Target, a ribosome-associated protein from Mycoplasmatota (possibly one domain of it): MKIVRIDTEFITLGQFLKFTGLIDSGAMAKVFLQDHFVLINGEKEQRRGKKLYPGTQLSINNEVFRVESQ

Starting nanobody, numbered sequentially along the chain: QVQLQESGGGLVQPGGSLRLSCAASGDISGILRVGWYRQAPGHQRELVAVKYVIGRRDYTESVKGRFTISRDNARKMVYLQMNSLKPEDTAVYYCNAAELIFRPNDYDEYNYWGQGTQVTVSS

Predicted structure:
């Protein structure tokens, strides 16, 4: 499990993909979410604007992440 | 806290190969990016290769096709396979690991560095 630390109230799924290096730009988020299986707290998510708060767990391509506050 | 220790440097002939290893200790769960940098005498430290935790690898142009970065998370190891070595590859090679913290318009980086391992390619 990988820890993604934020110094904000939340990080959106699109921002998360860019921040972790899975995509190069926000414009790629829609394509990425169409082509990959993304689960948030066990439920499939395709909205790049989905807010991820501290304590959120995600699964992307069998990698598990948790968002945590700084 | 993360501590890094490189190994595998040495003297090699042009056209030869070396594999650098970087052993990490401590809690690596927050490391989102790993990399190799090098510094030749009289030059600034430069990026050689970087790997994001998931997905892409990036290389400086002069090493593309010759060098490969890889990672073994279970063993807390980062590797640099260096093939077709040239005299201009002579440098001290440093392992890097980065913790990134998301901020409103940018991010903070906390970088960890090894002490370096010398690679010498002599004709």
């Amino acid at each position: 499990m990988k820890i993604v630390r934020i110094d904000t109230e939340f990080i959106t799924l699109g921002q998360f993909l860019k921040f972790t290096g899975l995509i190069d730009s926000g414009a790629m988020a829609k394509v990425f979410l169409q082509d990959h299986f993304v689960l948030i707290n066990g439920e499939k998510e395709q909205r790049r604007g989905k807010k991820l708060y501290p304590g959120t767990q995600l699964s992307i391509n069998n990698e598990v992440f948790r968002v945590e506050s700084q | 806290q993360v501590q890094l220790q490189e190994s595998g440097g040495g003297l090699v002939q042009p056209g030869g190969s070396l594999r650098l290893s970087c052993a990490a200790s401590g809690d690596i769960s927050g490391i989102l990016r790993v990399g190799w940098y090098r510094q030749a005498p009289g030059h600034q430290r430069e990026l050689v290769a970087v790997k994001y935790v998931i997905g892409r690898r990036d290389y400086t142009e002069s090493v593309k096709g010759r060098f490969t970065i890889s990672r073994d998370n279970a063993r807390k190891m980062v590797y640099l396979q260096m093939n077709s070595l040239k005299p201009e590859d002579t440098a001290v090679y440093y392992c890097n690991a980065a913790e990134l913290i998301f901020r409103p318009n940018d991010y903070d980086e906390y970088n960890y560095w090894g002490q370096g391992t010398q690679v010498t390619v002599s004709s």

All structures and binding effects below were predicted by computation, and none was measured.

## Design 1: L32F and V53L

Mutating the starting nanobody with L32F and V53L produced a large predicted loss. Binder L32 in CDR1 had rested against target F19, and V53 in CDR2 against target K2. Both replacements were bulkier and may have crowded the interface, but the variant could not be placed reliably, and neither could be blamed alone. The starting sequence remained the reference.

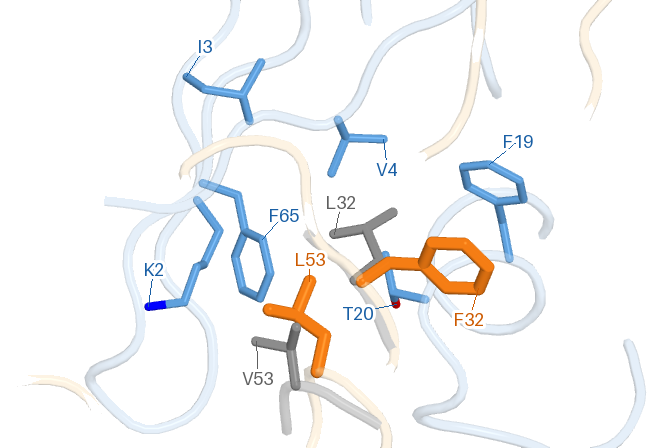
L32F and V53L laid onto the earlier pose near target K2 and F19, with old side chains gray, new ones orange and target residues blue. Only one of the repeated predictions is pictured each time, with dashes for its possible hydrogen bonds; the text counts only contacts that most of the models share.

## Design 2: G30S

G30S in CDR1 was predicted to improve binding. The glycine had only grazed target I3, whereas serine formed a hydrogen bond with target R5, and binder I28 gained a backbone hydrogen bond to target K2. Replacing a flexible glycine may have steadied the loop against this target strand. This design became the reference.

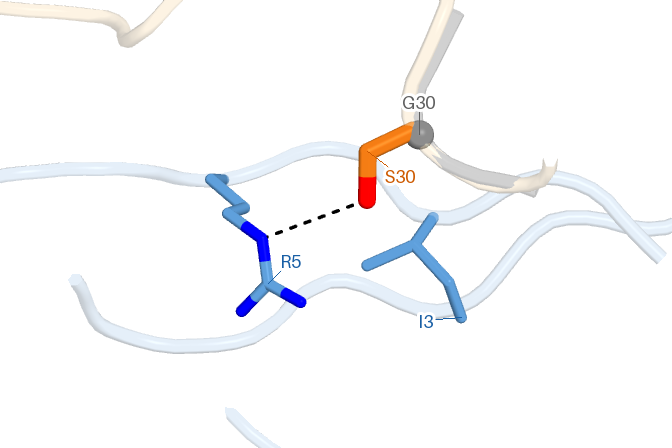
G30S beside target I3 and R5.

## Design 3: S30L and R103Y

With S30L and R103Y, the modelled interface deteriorated sharply. Leucine lacked the hydroxyl that had reached target R5, and tyrosine lacked the charge behind the CDR3 salt bridge to target D7. No dependable pose emerged to show whether lost polar contacts or awkward new shapes mattered more. Both mutations were dropped.

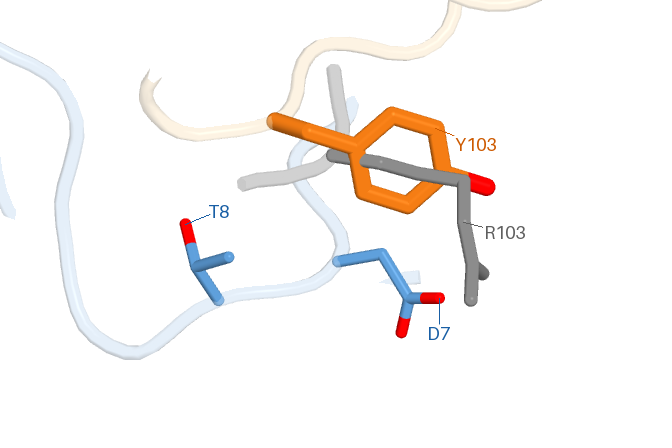
R103Y near target D7 and T8.

## Design 4: Y52A and F102N

A large predicted loss followed Y52A and F102N. Binder Y52 in CDR2 had covered target T20 and G21. F102 in CDR3 had made backbone hydrogen bonds with target R5 and D7, while its ring lay among target I6, T8, I11, Q15 and F19. Removing both rings plausibly stripped away too much buried surface, though the pose was too uncertain to confirm this. The reference was unchanged.

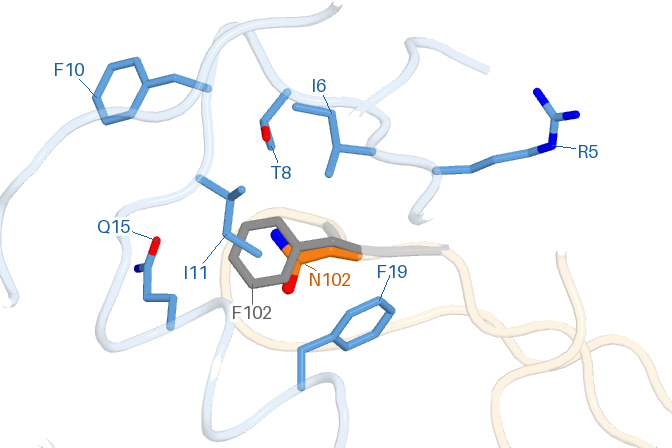
F102N among target I6, T8, I11, Q15 and F19.

## Design 5: V53L and G55H

The CDR2 pair V53L and G55H was predicted to impair binding and was not kept. Leucine retained the contact with target K2 and added F65, but histidine found no lasting partner where glycine had brushed target G21 and L22. Binder I28 lost its hydrogen bond to target K2, and I54 lost contact with target E63, suggesting that the added bulk shifted the fit.

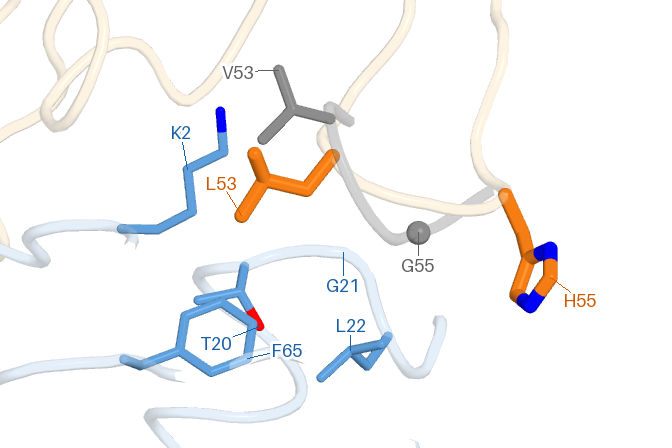
V53L and G55H near target K2, G21, L22 and F65.

## Design 6: S29N and G55Y

S29N with G55Y gave a predicted loss. Binder position 29 kept its backbone pairing with target I3, and the tyrosine settled against target L22. Binder V53 also reached target F65 and R56 reached target G21, but the hydrogen bond from I28 to target K2 disappeared. The extra CDR2 contacts may have come at the expense of CDR1. Neither mutation was retained.

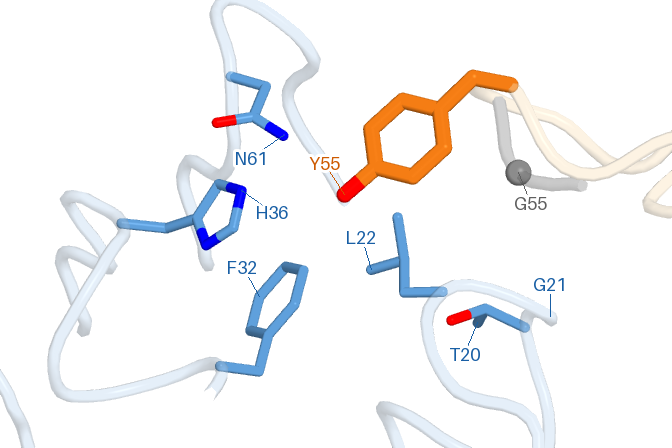
G55Y near target T20, G21 and L22.

## Design 7: I101D and Y107M

The modelled interface deteriorated greatly with I101D and Y107M in CDR3, and both were discarded. Binder I101 had lain along target R5, I6 and Q70, and Y107 against target F19. The variant had no trustworthy pose. Partly burying a carboxylate or losing an aromatic partner for target F19 could each have been costly.

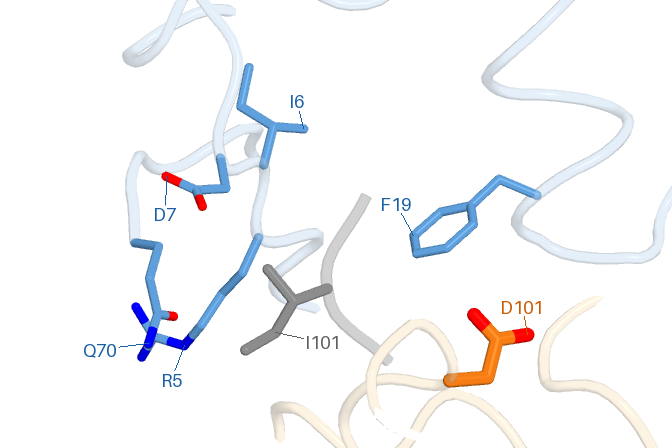
I101D laid onto the earlier pose beside target R5, I6 and Q70.

## Design 8: S30A

S30A left predicted binding essentially unchanged. Alanine gave up the hydrogen bond to target R5 and made only faint contact with target I3 and R5. That bond therefore seemed dispensable, and the benefit of G30S more likely came from having a small residue less flexible than glycine. The reference kept serine.

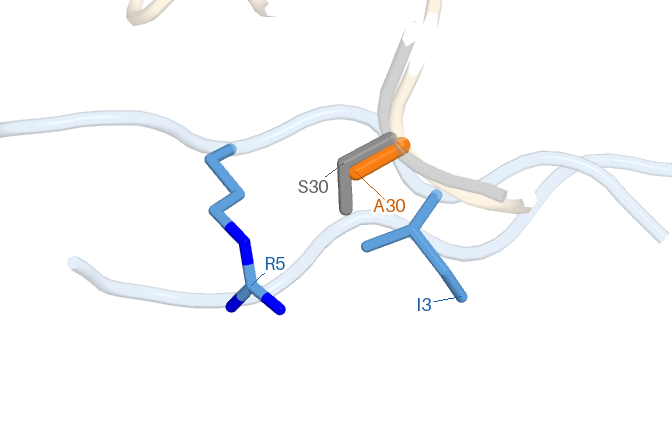
S30A beside target I3 and R5.

## Design 9: I101P

On its own, I101P caused a large predicted loss. Isoleucine had touched target R5, I6 and Q70, whereas the proline variant could not be positioned with confidence. Proline lacks a backbone NH and restricts the chain, so it may have disrupted the neighbouring pairing of binder F102 with target R5 and D7. Isoleucine stayed.

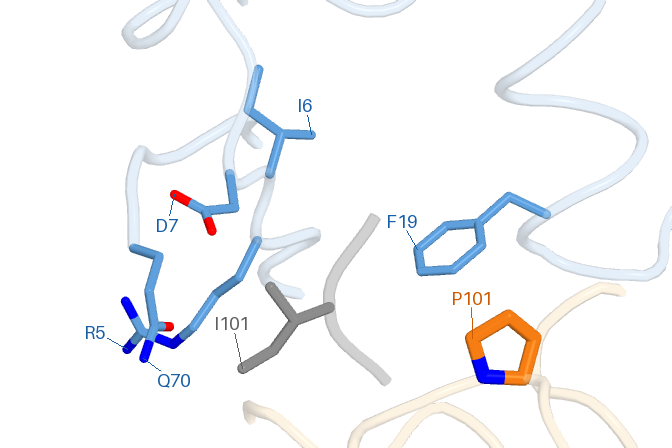
I101P laid onto the earlier pose near target R5, I6 and D7.

## Design 10: S29M

Binding was predicted to weaken with S29M, which was set aside. Methionine preserved the backbone hydrogen bond with target I3 and added side-chain contact there, while binder V53 gained target F65. As with S29N in design 6, however, binder I28 lost its bond to target K2. A larger residue at 29 may have disturbed the adjacent backbone.

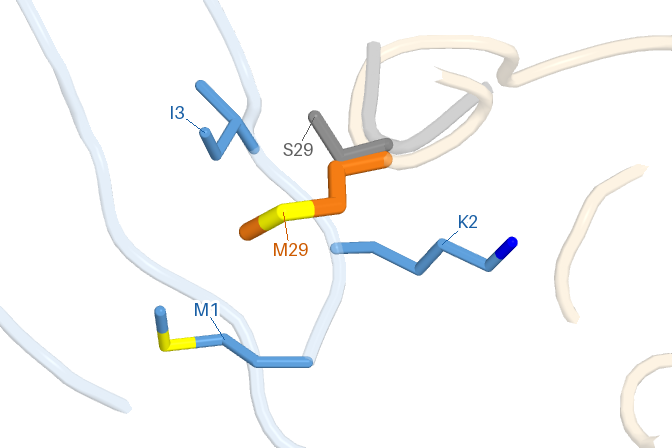
S29M beside target M1, K2 and I3.

## Design 11: L32I and R103I

Combining L32I with R103I was predicted to impair binding severely. In the reference, binder L32 sat against target V4 and F19, and R103 paired with target D7. The mutations moved a side-chain branch closer to the backbone at 32 and removed the charge at 103. Without a credible pose their effects could not be separated, and neither was carried forward.

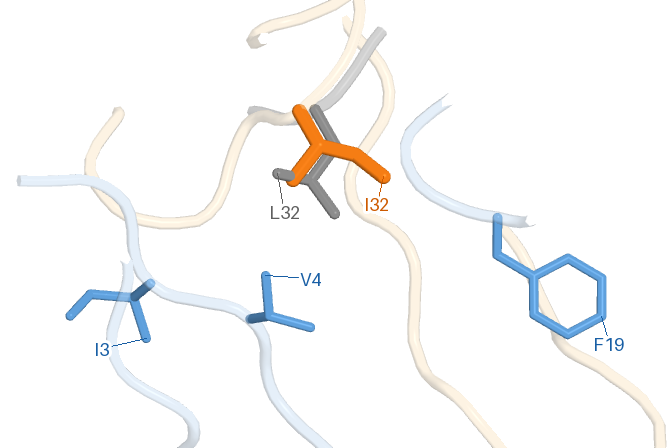
L32I near target I3, V4 and F19.

## Design 12: L32M

L32M alone led to a predicted loss. Methionine touched target T20 instead of V4 and F19. Binder S30 and I54 picked up target I3 and G21, respectively, but I28 lost its bond to target K2, Y52 left target G21, and I54 left target E63. Leucine was retained, and its particular shape appeared to suit the hydrophobic patch better.

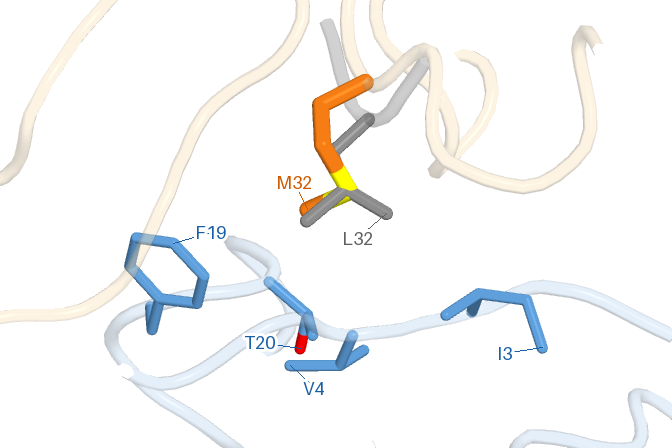
L32M near target V4, F19 and T20.

## Design 13: I101T

The modelled interface was about as good with I101T as with the reference. Threonine maintained the contacts with target R5, I6 and Q70 and added a hydrogen bond to Q70. Both residues are uncharged and branch next to the backbone, so that shape may have mattered more than hydrophobicity. The reference stood.

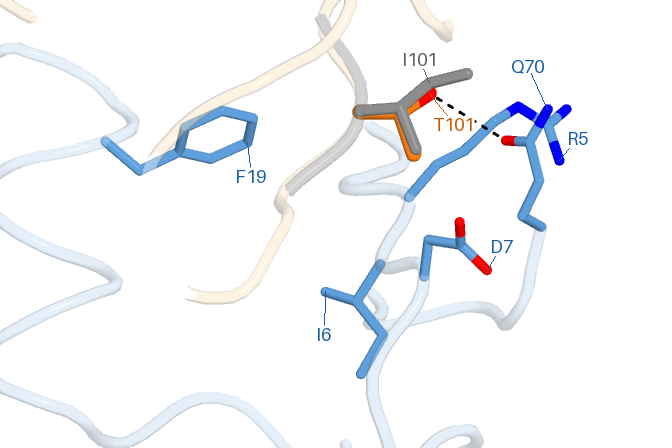
I101T beside target R5, I6 and Q70.

## Design 14: I54L

I54L in CDR2 yielded a predicted gain. Leucine kept isoleucine's contacts with target L22, E63 and F65, added T20 and I60, and formed a backbone hydrogen bond with target T20. Neighbouring binder V53 gained target T20 and F65. Moving the branch outward apparently let the side chain fill this largely hydrophobic pocket while the backbone drew closer. This became the reference, now carrying G30S and I54L.

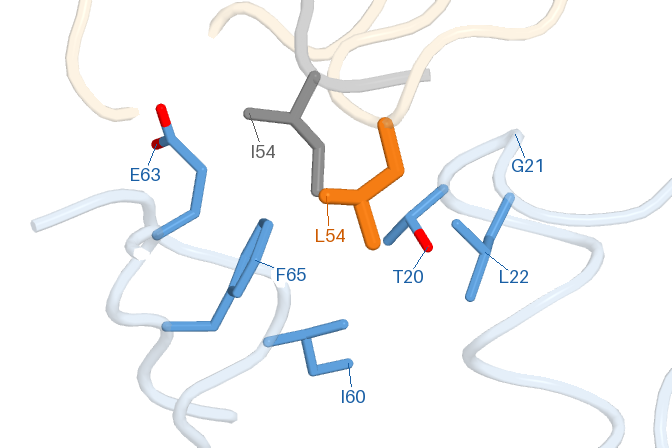
I54L among target T20, L22, I60, E63 and F65.

## Design 15: I28T and R103K

The modelled interface improved with I28T and R103K together. Threonine in CDR1 kept the backbone hydrogen bond to target K2, and lysine in CDR3 kept the salt bridge with target D7. These unchanged contacts did not explain the gain, and neither mutation was tested alone. Both entered the reference.

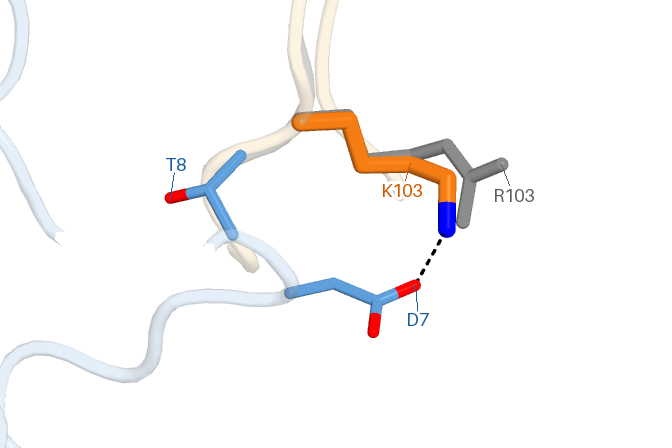
R103K near target D7 and T8.

## Design 16: F102L

F102L was predicted to impair binding. The backbone bonds to target R5 and D7 survived, as did contact with I11 and F19, but leucine gave up target I6, T8 and Q15 while adding V4. Binder L32 and L100 both lost target F19, despite new contacts from L54 to target G21 and from I101 and K103 to target D7. The aromatic ring seemed to fill its site and support the surrounding cluster better, and it was kept.

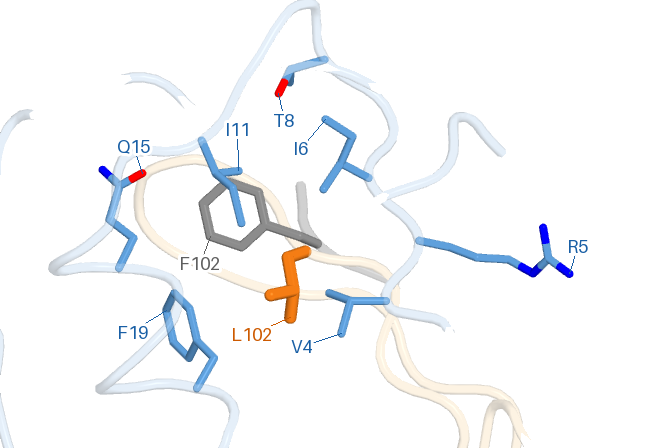
F102L among target V4, I6, T8, I11, Q15 and F19.

## Design 17: Y52H and L54K

Y52H and L54K brought a large predicted loss. Histidine did not sustain tyrosine's contact with target G21. Lysine touched only target L22, losing the rest of leucine's pocket and the backbone bond to target T20. Binder R56 also lost its backbone bond and packing with target G21, although S30 regained a hydrogen bond to target R5. A charge probably suited the hydrophobic pocket poorly, but Y52H may have contributed. Neither was adopted.

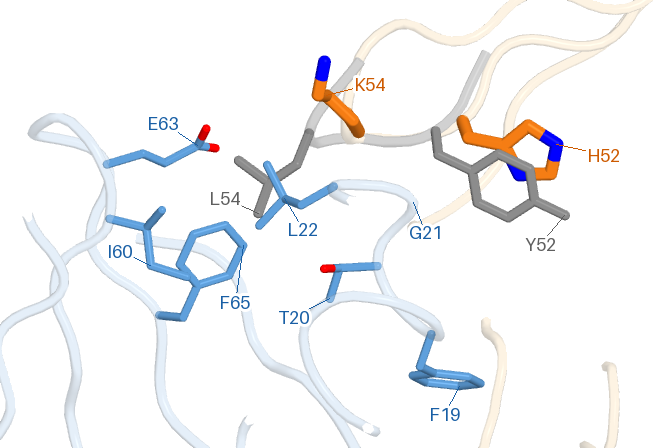
Y52H and L54K near target T20, G21, L22, I60 and F65.

## Design 18: I101E and F102I

With I101E and F102I, predicted binding fell steeply, and both were rejected. Binder I101 had contacted target R5 and Q70, while F102 had joined backbone pairing to broad packing around target I11 and F19. No reliable pose remained. The result was consistent with the earlier trouble when 101 was acidic or 102 lost its ring, without isolating either cause.

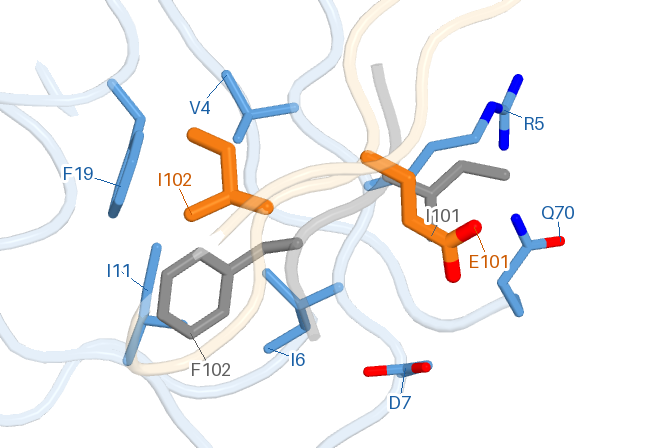
I101E and F102I near target R5, I6, I11, F19 and Q70.

## What the predictions favor

The best overall was design 15, carrying I28T, G30S, I54L and R103K. It showed a large predicted gain over the start, and its interface was modelled with confidence.

Final sequence: QVQLQESGGGLVQPGGSLRLSCAASGDTSSILRVGWYRQAPGHQRELVAVKYVLGRRDYTESVKGRFTISRDNARKMVYLQMNSLKPEDTAVYYCNAAELIFKPNDYDEYNYWGQGTQVTVSS

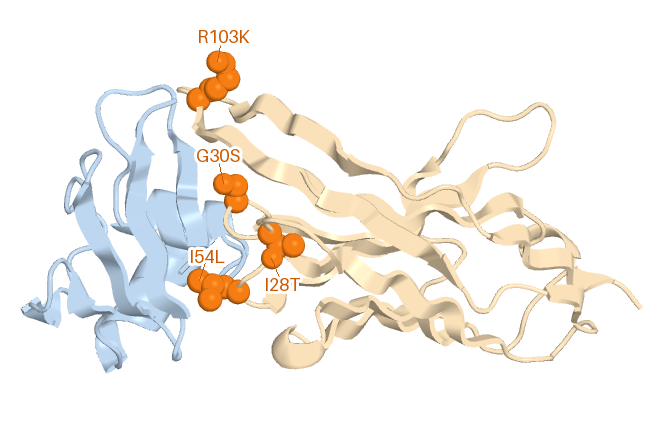
The final complex, with the target pale blue, the binder pale orange and side chains that differ from the start as orange spheres.

The predictions favored a binder that followed the target's N-terminal segment with backbone hydrogen bonds: binder 28 to target K2, 29 to I3, and 102 to R5 and D7. Threonine fitted at 28, serine at 29, and serine or alanine at 30. Isoleucine and threonine served equally at 101.

Around target F19, the preferred model gathered binder L32, L100, F102 and Y107, with leucine outperforming methionine at 32 and phenylalanine outperforming leucine at 102. In CDR2 it favored leucine at 54 for the pocket of target L22, I60 and F65, flanked by Y52, V53 and G55. Positive side chains at binder 56 and 103 met target D24 and D7.

On single-mutation evidence, the predictions argued most strongly against proline at 101, and also against methionine at 29 or 32 and leucine at 102. Paired mutations suggested, less certainly, avoiding bulk at 30, 53 and 55, charge at 54, acids at 101, and loss of the rings at 52 and 107 or the positive charge at 103. Added contacts did not by themselves bring a predicted gain, so the favored changes were modest ones that preserved the backbone pairing and hydrophobic fit.